# Substitutions in a minibinder against an oxidoreductase-like domain protein

The starting design is an 80-residue minibinder that lays two helices against an oxidoreductase-like domain-containing protein from Betaproteobacteria. All structures and changes in binding described here come from computation, not measurement.

Target sequence: MPAVTEPLLADLPAARATFDALQRRARDAGVVLRAPPPEPVGCCGRGCNGCVWEGFYAAATWWRDDALQQLDG

Starting design: NRMARIIKKNIRLYKIQLKSPAISAEWIEYMVKLLKKALRRELRRNRGDKRLIRRLRRLERRLKRVERELERKKAREAAQ

A model of the two together, with the target as the first chain:
Amino acid sequence: MPAVTEPLLADLPAARATFDALQRRARDAGVVLRAPPPEPVGCCGRGCNGCVWEGFYAAATWWRDDALQQLDG
Amino acid sequence: NRMARIIKKNIRLYKIQLKSPAISAEWIEYMVKLLKKALRRELRRNRGDKRLIRRLRRLERRLKRVERELERKKAREAAQ
Repeated sequence: MPAVTEPLLADLPAARATFDALQRRARDAGVVLRAPPPEPVGCCGRGCNGCVWEGFYAAATWWRDDALQQLDG
Repeated sequence: NRMARIIKKNIRLYKIQLKSPAISAEWIEYMVKLLKKALRRELRRNRGDKRLIRRLRRLERRLKRVERELERKKAREAAQ
């Protein structure tokens, strides 16, 4: 099967690396990107440690796709 | 479609987060803006798939309900 899928950002080092790489690429190209999602601080509060982080990783994935669309354009 | 599943899961997550005092309305608003762009992209990318388009439109309606609840949470936080 082809490995052509949209990879999910599912860990913090991968998300940070993606933010840095695309922000550098945008700076080099003179493109202004939306600020990446801020990392959650602490627990999500209501008995689910993954709740805020799941949202963060989804946002990071969507930010990446939006940034790539602006850069590949 | 994997992206439709991700979008659905996150809309459910936002409904939960809207009820939490620990999660700010500003955070949810940021997330909703990005999800809306992702949803619009999927609608454009999949114009030929009528079943998927119908599913994505249903998700869009659910998101509009989330946006109304978001405005109420924003108003509540501004009053505090």

Binder helix 2 supplies most of the interface, running from W27, against target P38 and F56, to R41, against target D65. In between, binder L34, L35 and A38 gather around target W62. From helix 1, N10 also meets W62, while I6, K9 and L13 reach target L8, E54 and C51, respectively.

Every substitution is in the binder, and each variant is compared with the baseline, the best design so far.

## R44L

R44L leaves predicted binding about the same. The arginine, on helix 2, only grazes target Q69, and leucine finds no lasting partner. Binder K9 and W27 lose their packing against target E54 and F56, respectively, at no evident cost. The baseline keeps R44.

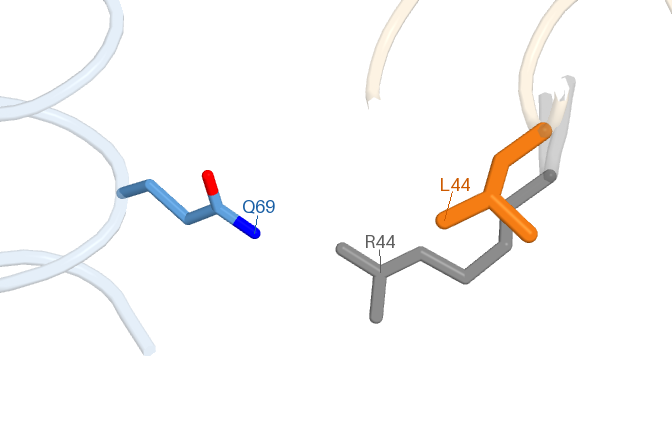
R44L beside target Q69, with the old side chain in gray, the new one in orange and the target in blue. In every panel, a dashed line is a polar contact in that particular model; only those that persist from model to model count as bonds in the text.

## W27F and M31T

Together, W27F and M31T rank lower and are set aside. In the baseline, these helix 2 residues cover target P38, F56, G55 and A59. The variant cannot be placed reliably on the target, and the loss cannot be assigned to either substitution alone.

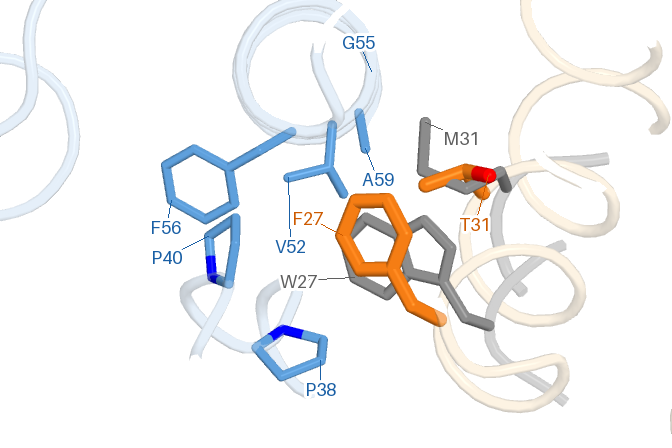
W27F and M31T with target P38, P40, V52, G55, F56 and A59.

## A38L

A38L brings a large predicted loss. The alanine's methyl group, on helix 2, rests against target W62, whereas the leucine variant has no dependable bound arrangement. A bulky hydrophobic group may be hard to accommodate here.

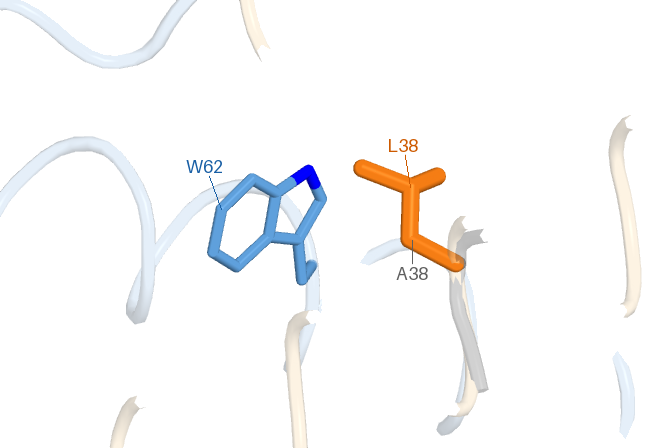
A38L overlaid on the baseline pose, next to target W62.

## R41Y

With R41Y, predicted binding is much weaker. Arginine lies against target D65, offering a positive charge to an acidic patch. Tyrosine gives up that pairing, a plausible cause, although the variant's position on the target is uncertain.

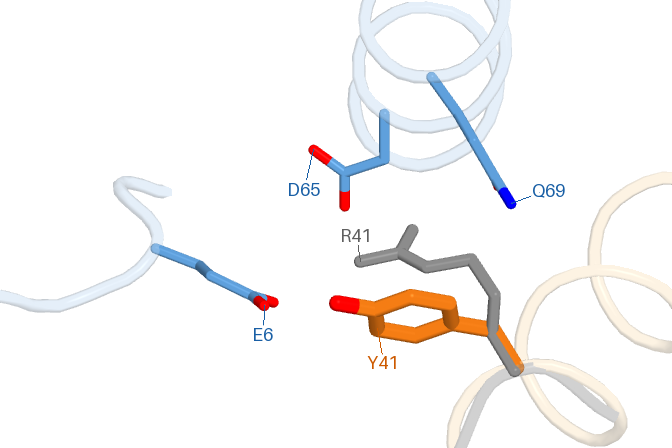
R41Y overlaid on the baseline pose, with target E6, D65 and Q69.

## R41S

R41S also ranks far lower, and no trustworthy complex emerges. Since a small polar residue and a large aromatic one both fall short, arginine's charge and reach toward target D65 probably matter. R41 stays.

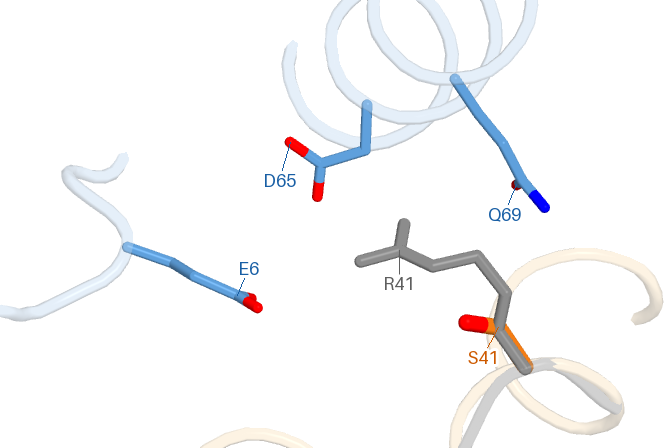
R41S superimposed on the baseline pose, near target E6, D65 and Q69.

## L34Y

L34Y is predicted to impair binding. The leucine sits midway along helix 2, among target R34, A59, W62 and W63. Tyrosine's contacts remain unresolved, but its longer, rigid, polar-tipped side chain may fit this largely hydrophobic hollow poorly.

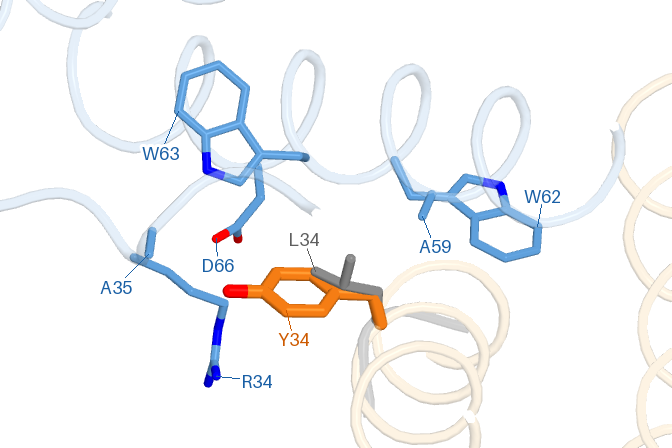
L34Y overlaid on the baseline pose, among target R34, A59, W62 and W63.

## W27L

Predicted binding weakens sharply with W27L. Tryptophan spreads its ring over target P38 and F56, while the leucine variant has no well-defined placement. Aromatic faces stack well against proline, so losing the ring is a likely cause.

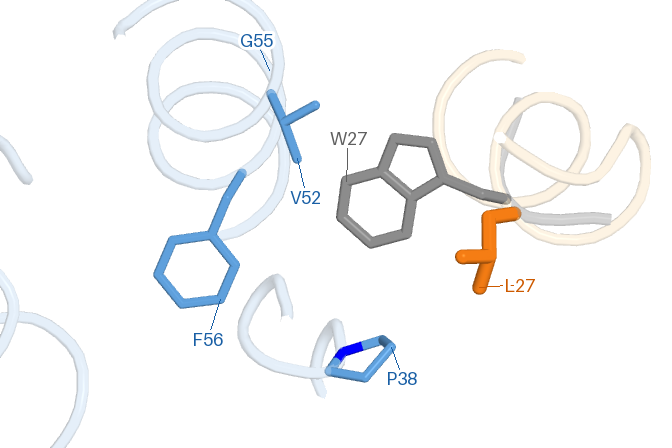
W27L superimposed on the baseline pose, with target P38, V52, G55 and F56.

## K33D and K37L

Combining K33D and K37L gives a large predicted gain. On helix 2, K37 forms a salt bridge with target D66 but also sits near the positive charge of target R34. Leucine rests against D66 without that repulsion. Position 33 has no persistent contact before or after, and binder M31 loses touch with target G55.

Relief of repulsion is a reasonable explanation, but K33D also lowers the binder's positive charge, so neither substitution earns sole credit. Both enter the baseline.

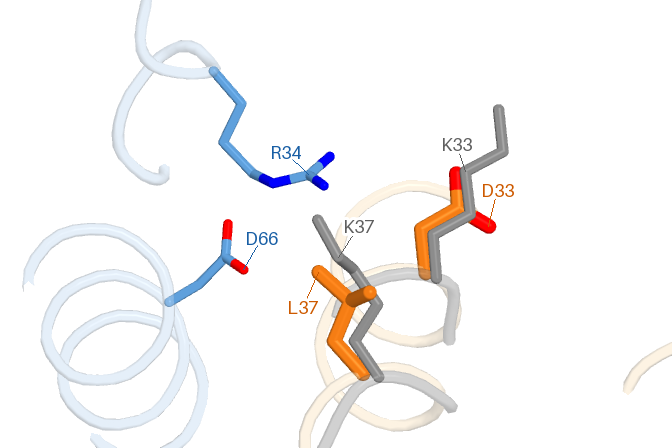
K33D and K37L with target R34 and D66.

## W27M

W27M ranks far below the new baseline, in which the tryptophan touches target P38 and V52. The methionine variant yields no convincing complex. As with leucine, hydrophobicity without a flat ring seems insufficient.

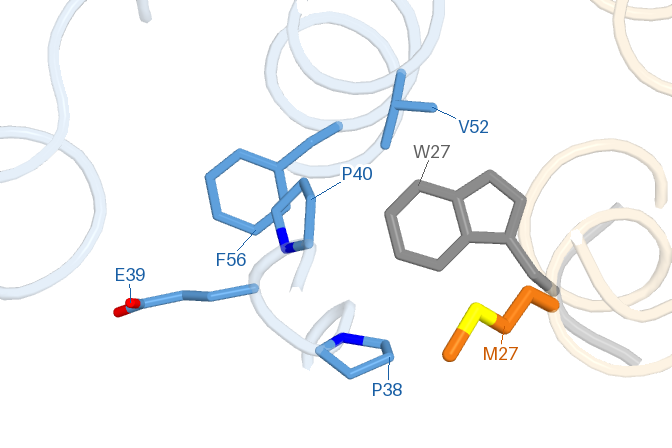
W27M overlaid on the baseline pose, near target P38, P40, V52 and F56.

## A38Y

A38Y is predicted to impair binding severely. Where the tyrosine would settle is unclear, but the result echoes A38L and suggests that the space alanine occupies beside target W62 does not welcome large hydrophobic groups.

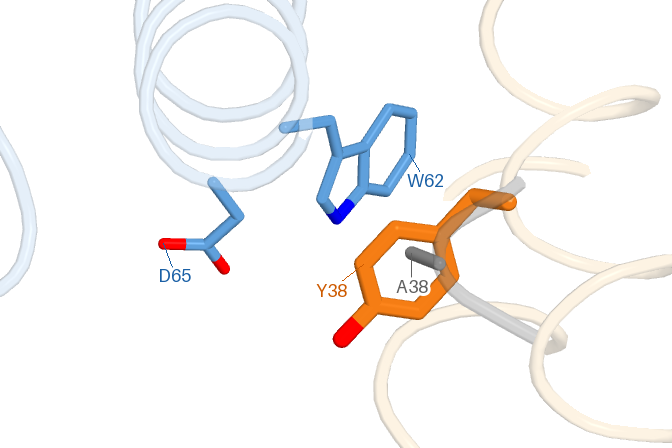
A38Y beside target W62 and D65.

## M31W

M31W ranks lower. Methionine touches target A59, while tryptophan also reaches V52, G55 and F56. Elsewhere, binder L34 picks up target P37 and binder R2 loses target L8. These contacts do not readily explain the loss, a reminder that broader coverage need not help. M31 remains.

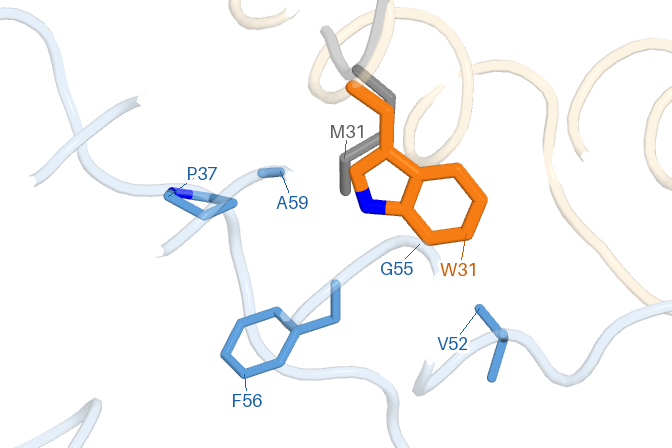
M31W with target P37, V52, G55, F56 and A59.

## A38E

Predicted binding is essentially unchanged by A38E. Glutamate keeps the contact with target W62 and adds one with D65, whose like charge may cancel any benefit. Size alone therefore cannot explain A38L and A38Y; perhaps a flexible chain with a polar end can turn toward solvent. The baseline retains alanine.

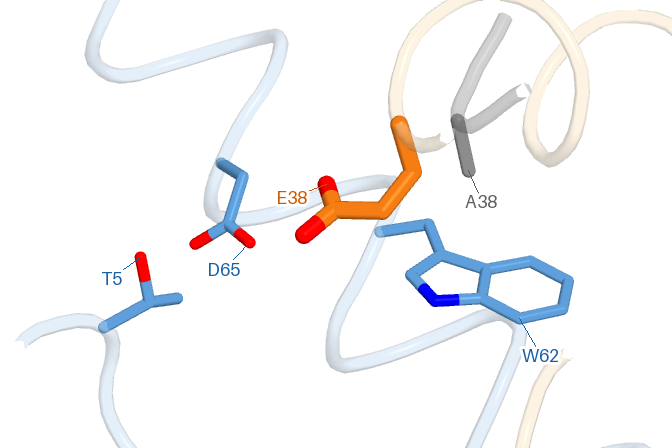
A38E with target T5, W62 and D65.

## W27F

On its own, W27F is predicted to improve binding. Phenylalanine keeps an aromatic face on target P38, although its contact with V52 lapses, as does the packing of binder K9 against target E54. The contacts offer no clear reason for the gain.

The result casts suspicion on M31T in the earlier pair, though the baseline has since changed. F27 is carried forward.

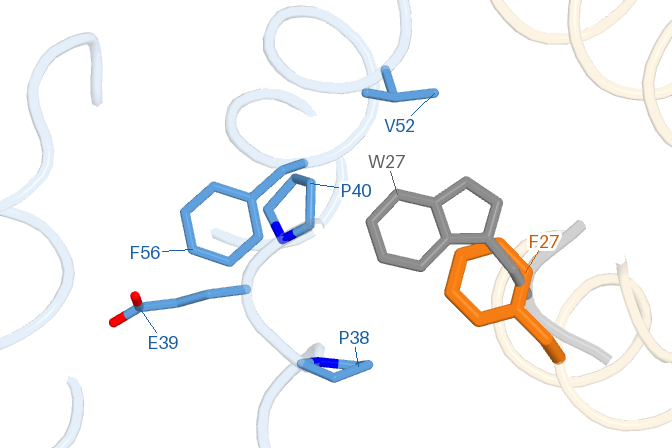
W27F with target P38, E39, P40, V52 and F56.

## Y30E

Y30E makes predicted binding stronger. The tyrosine, on helix 2, lies against target A35 and P37 and hydrogen-bonds to the A35 backbone. Glutamate instead meets target P38, and the binder shifts. Binder K9 and L13 gain packing against target E54, binder loop residue I23 reaches target V52, and binder L34 leaves target R34.

The gain may owe more to this reseating than to the glutamate's own contact. E30 joins the baseline.

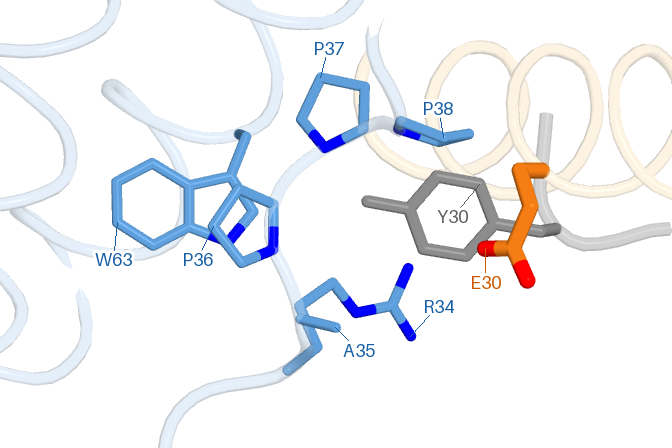
Y30E with target R34, A35, P36, P37, P38 and W63.

## F27V

F27V produces a predicted loss. In the shifted baseline, phenylalanine spans target P38, P40 and V52, whereas the shorter valine reaches only P38. This again points to the value of a ring, and F27 stays.

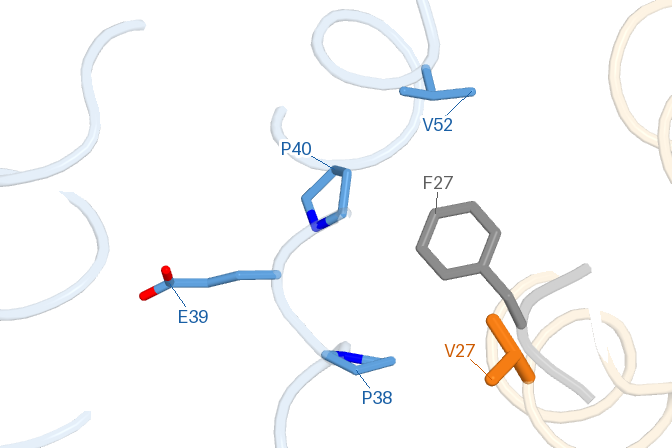
F27V with target P38, E39, P40 and V52.

## L13S

The L13S variant ranks lower. From helix 1, leucine covers target C51 and E54, while serine merely brushes C51. Binder I23 loses target V52, and target W62 loses binder L34 while gaining I6. The leucine's nonpolar bulk appears to steady the wider interface, and it is retained.

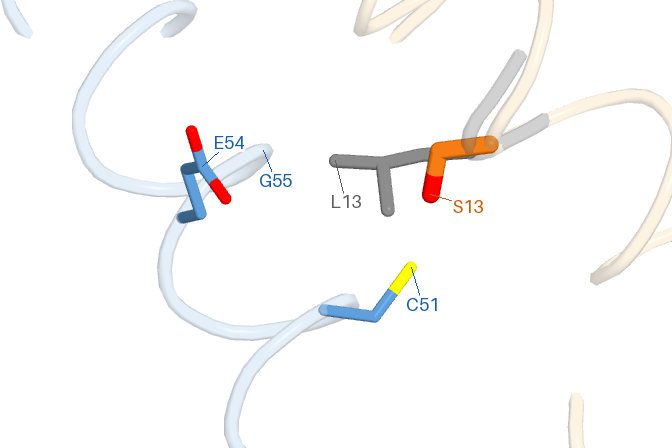
L13S with target C51, E54 and G55.

## The resulting design

The best design carries W27F, Y30E, K33D and K37L. It ranks far higher than the start, and its interface is modelled with confidence.

Final sequence: NRMARIIKKNIRLYKIQLKSPAISAEFIEEMVDLLKLALRRELRRNRGDKRLIRRLRRLERRLKRVERELERKKAREAAQ

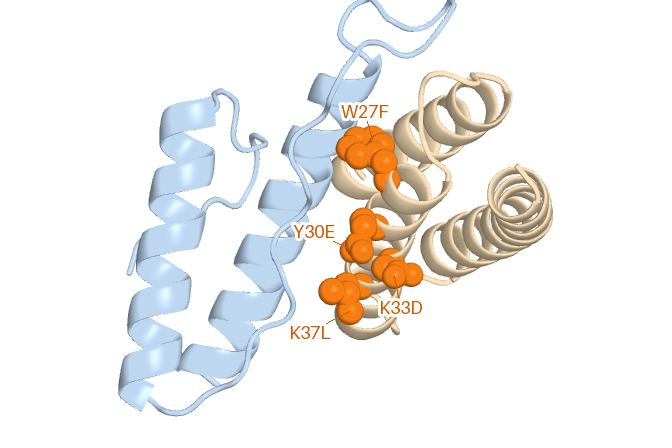
The whole final complex, with the target in pale blue, the binder in pale orange and side chains that differ from the start as orange spheres.

## What this target wants from a binder

The predictions favor a hydrophobic center around target W62, made by binder L34, L35 and A38 and flanked by M3 and N10. Leucine suits position 34 better than tyrosine. Position 38 accepts alanine or glutamate, while leucine and tyrosine are costly.

At the target's proline-rich loop, they favor an aromatic residue at binder position 27, preferably phenylalanine, over leucine, methionine or valine. Nearby, glutamate outranks tyrosine at 30, and methionine outranks tryptophan at 31. On helix 1, leucine is preferred to serine at 13, beside the salt bridge from binder K9 to target E54.

Charge preferences appear to be local. The predictions favor keeping binder R41, which forms a salt bridge with target D65 in the final design, and choosing D33 with L37 over the original lysines, which avoids placing a positive charge next to target R34.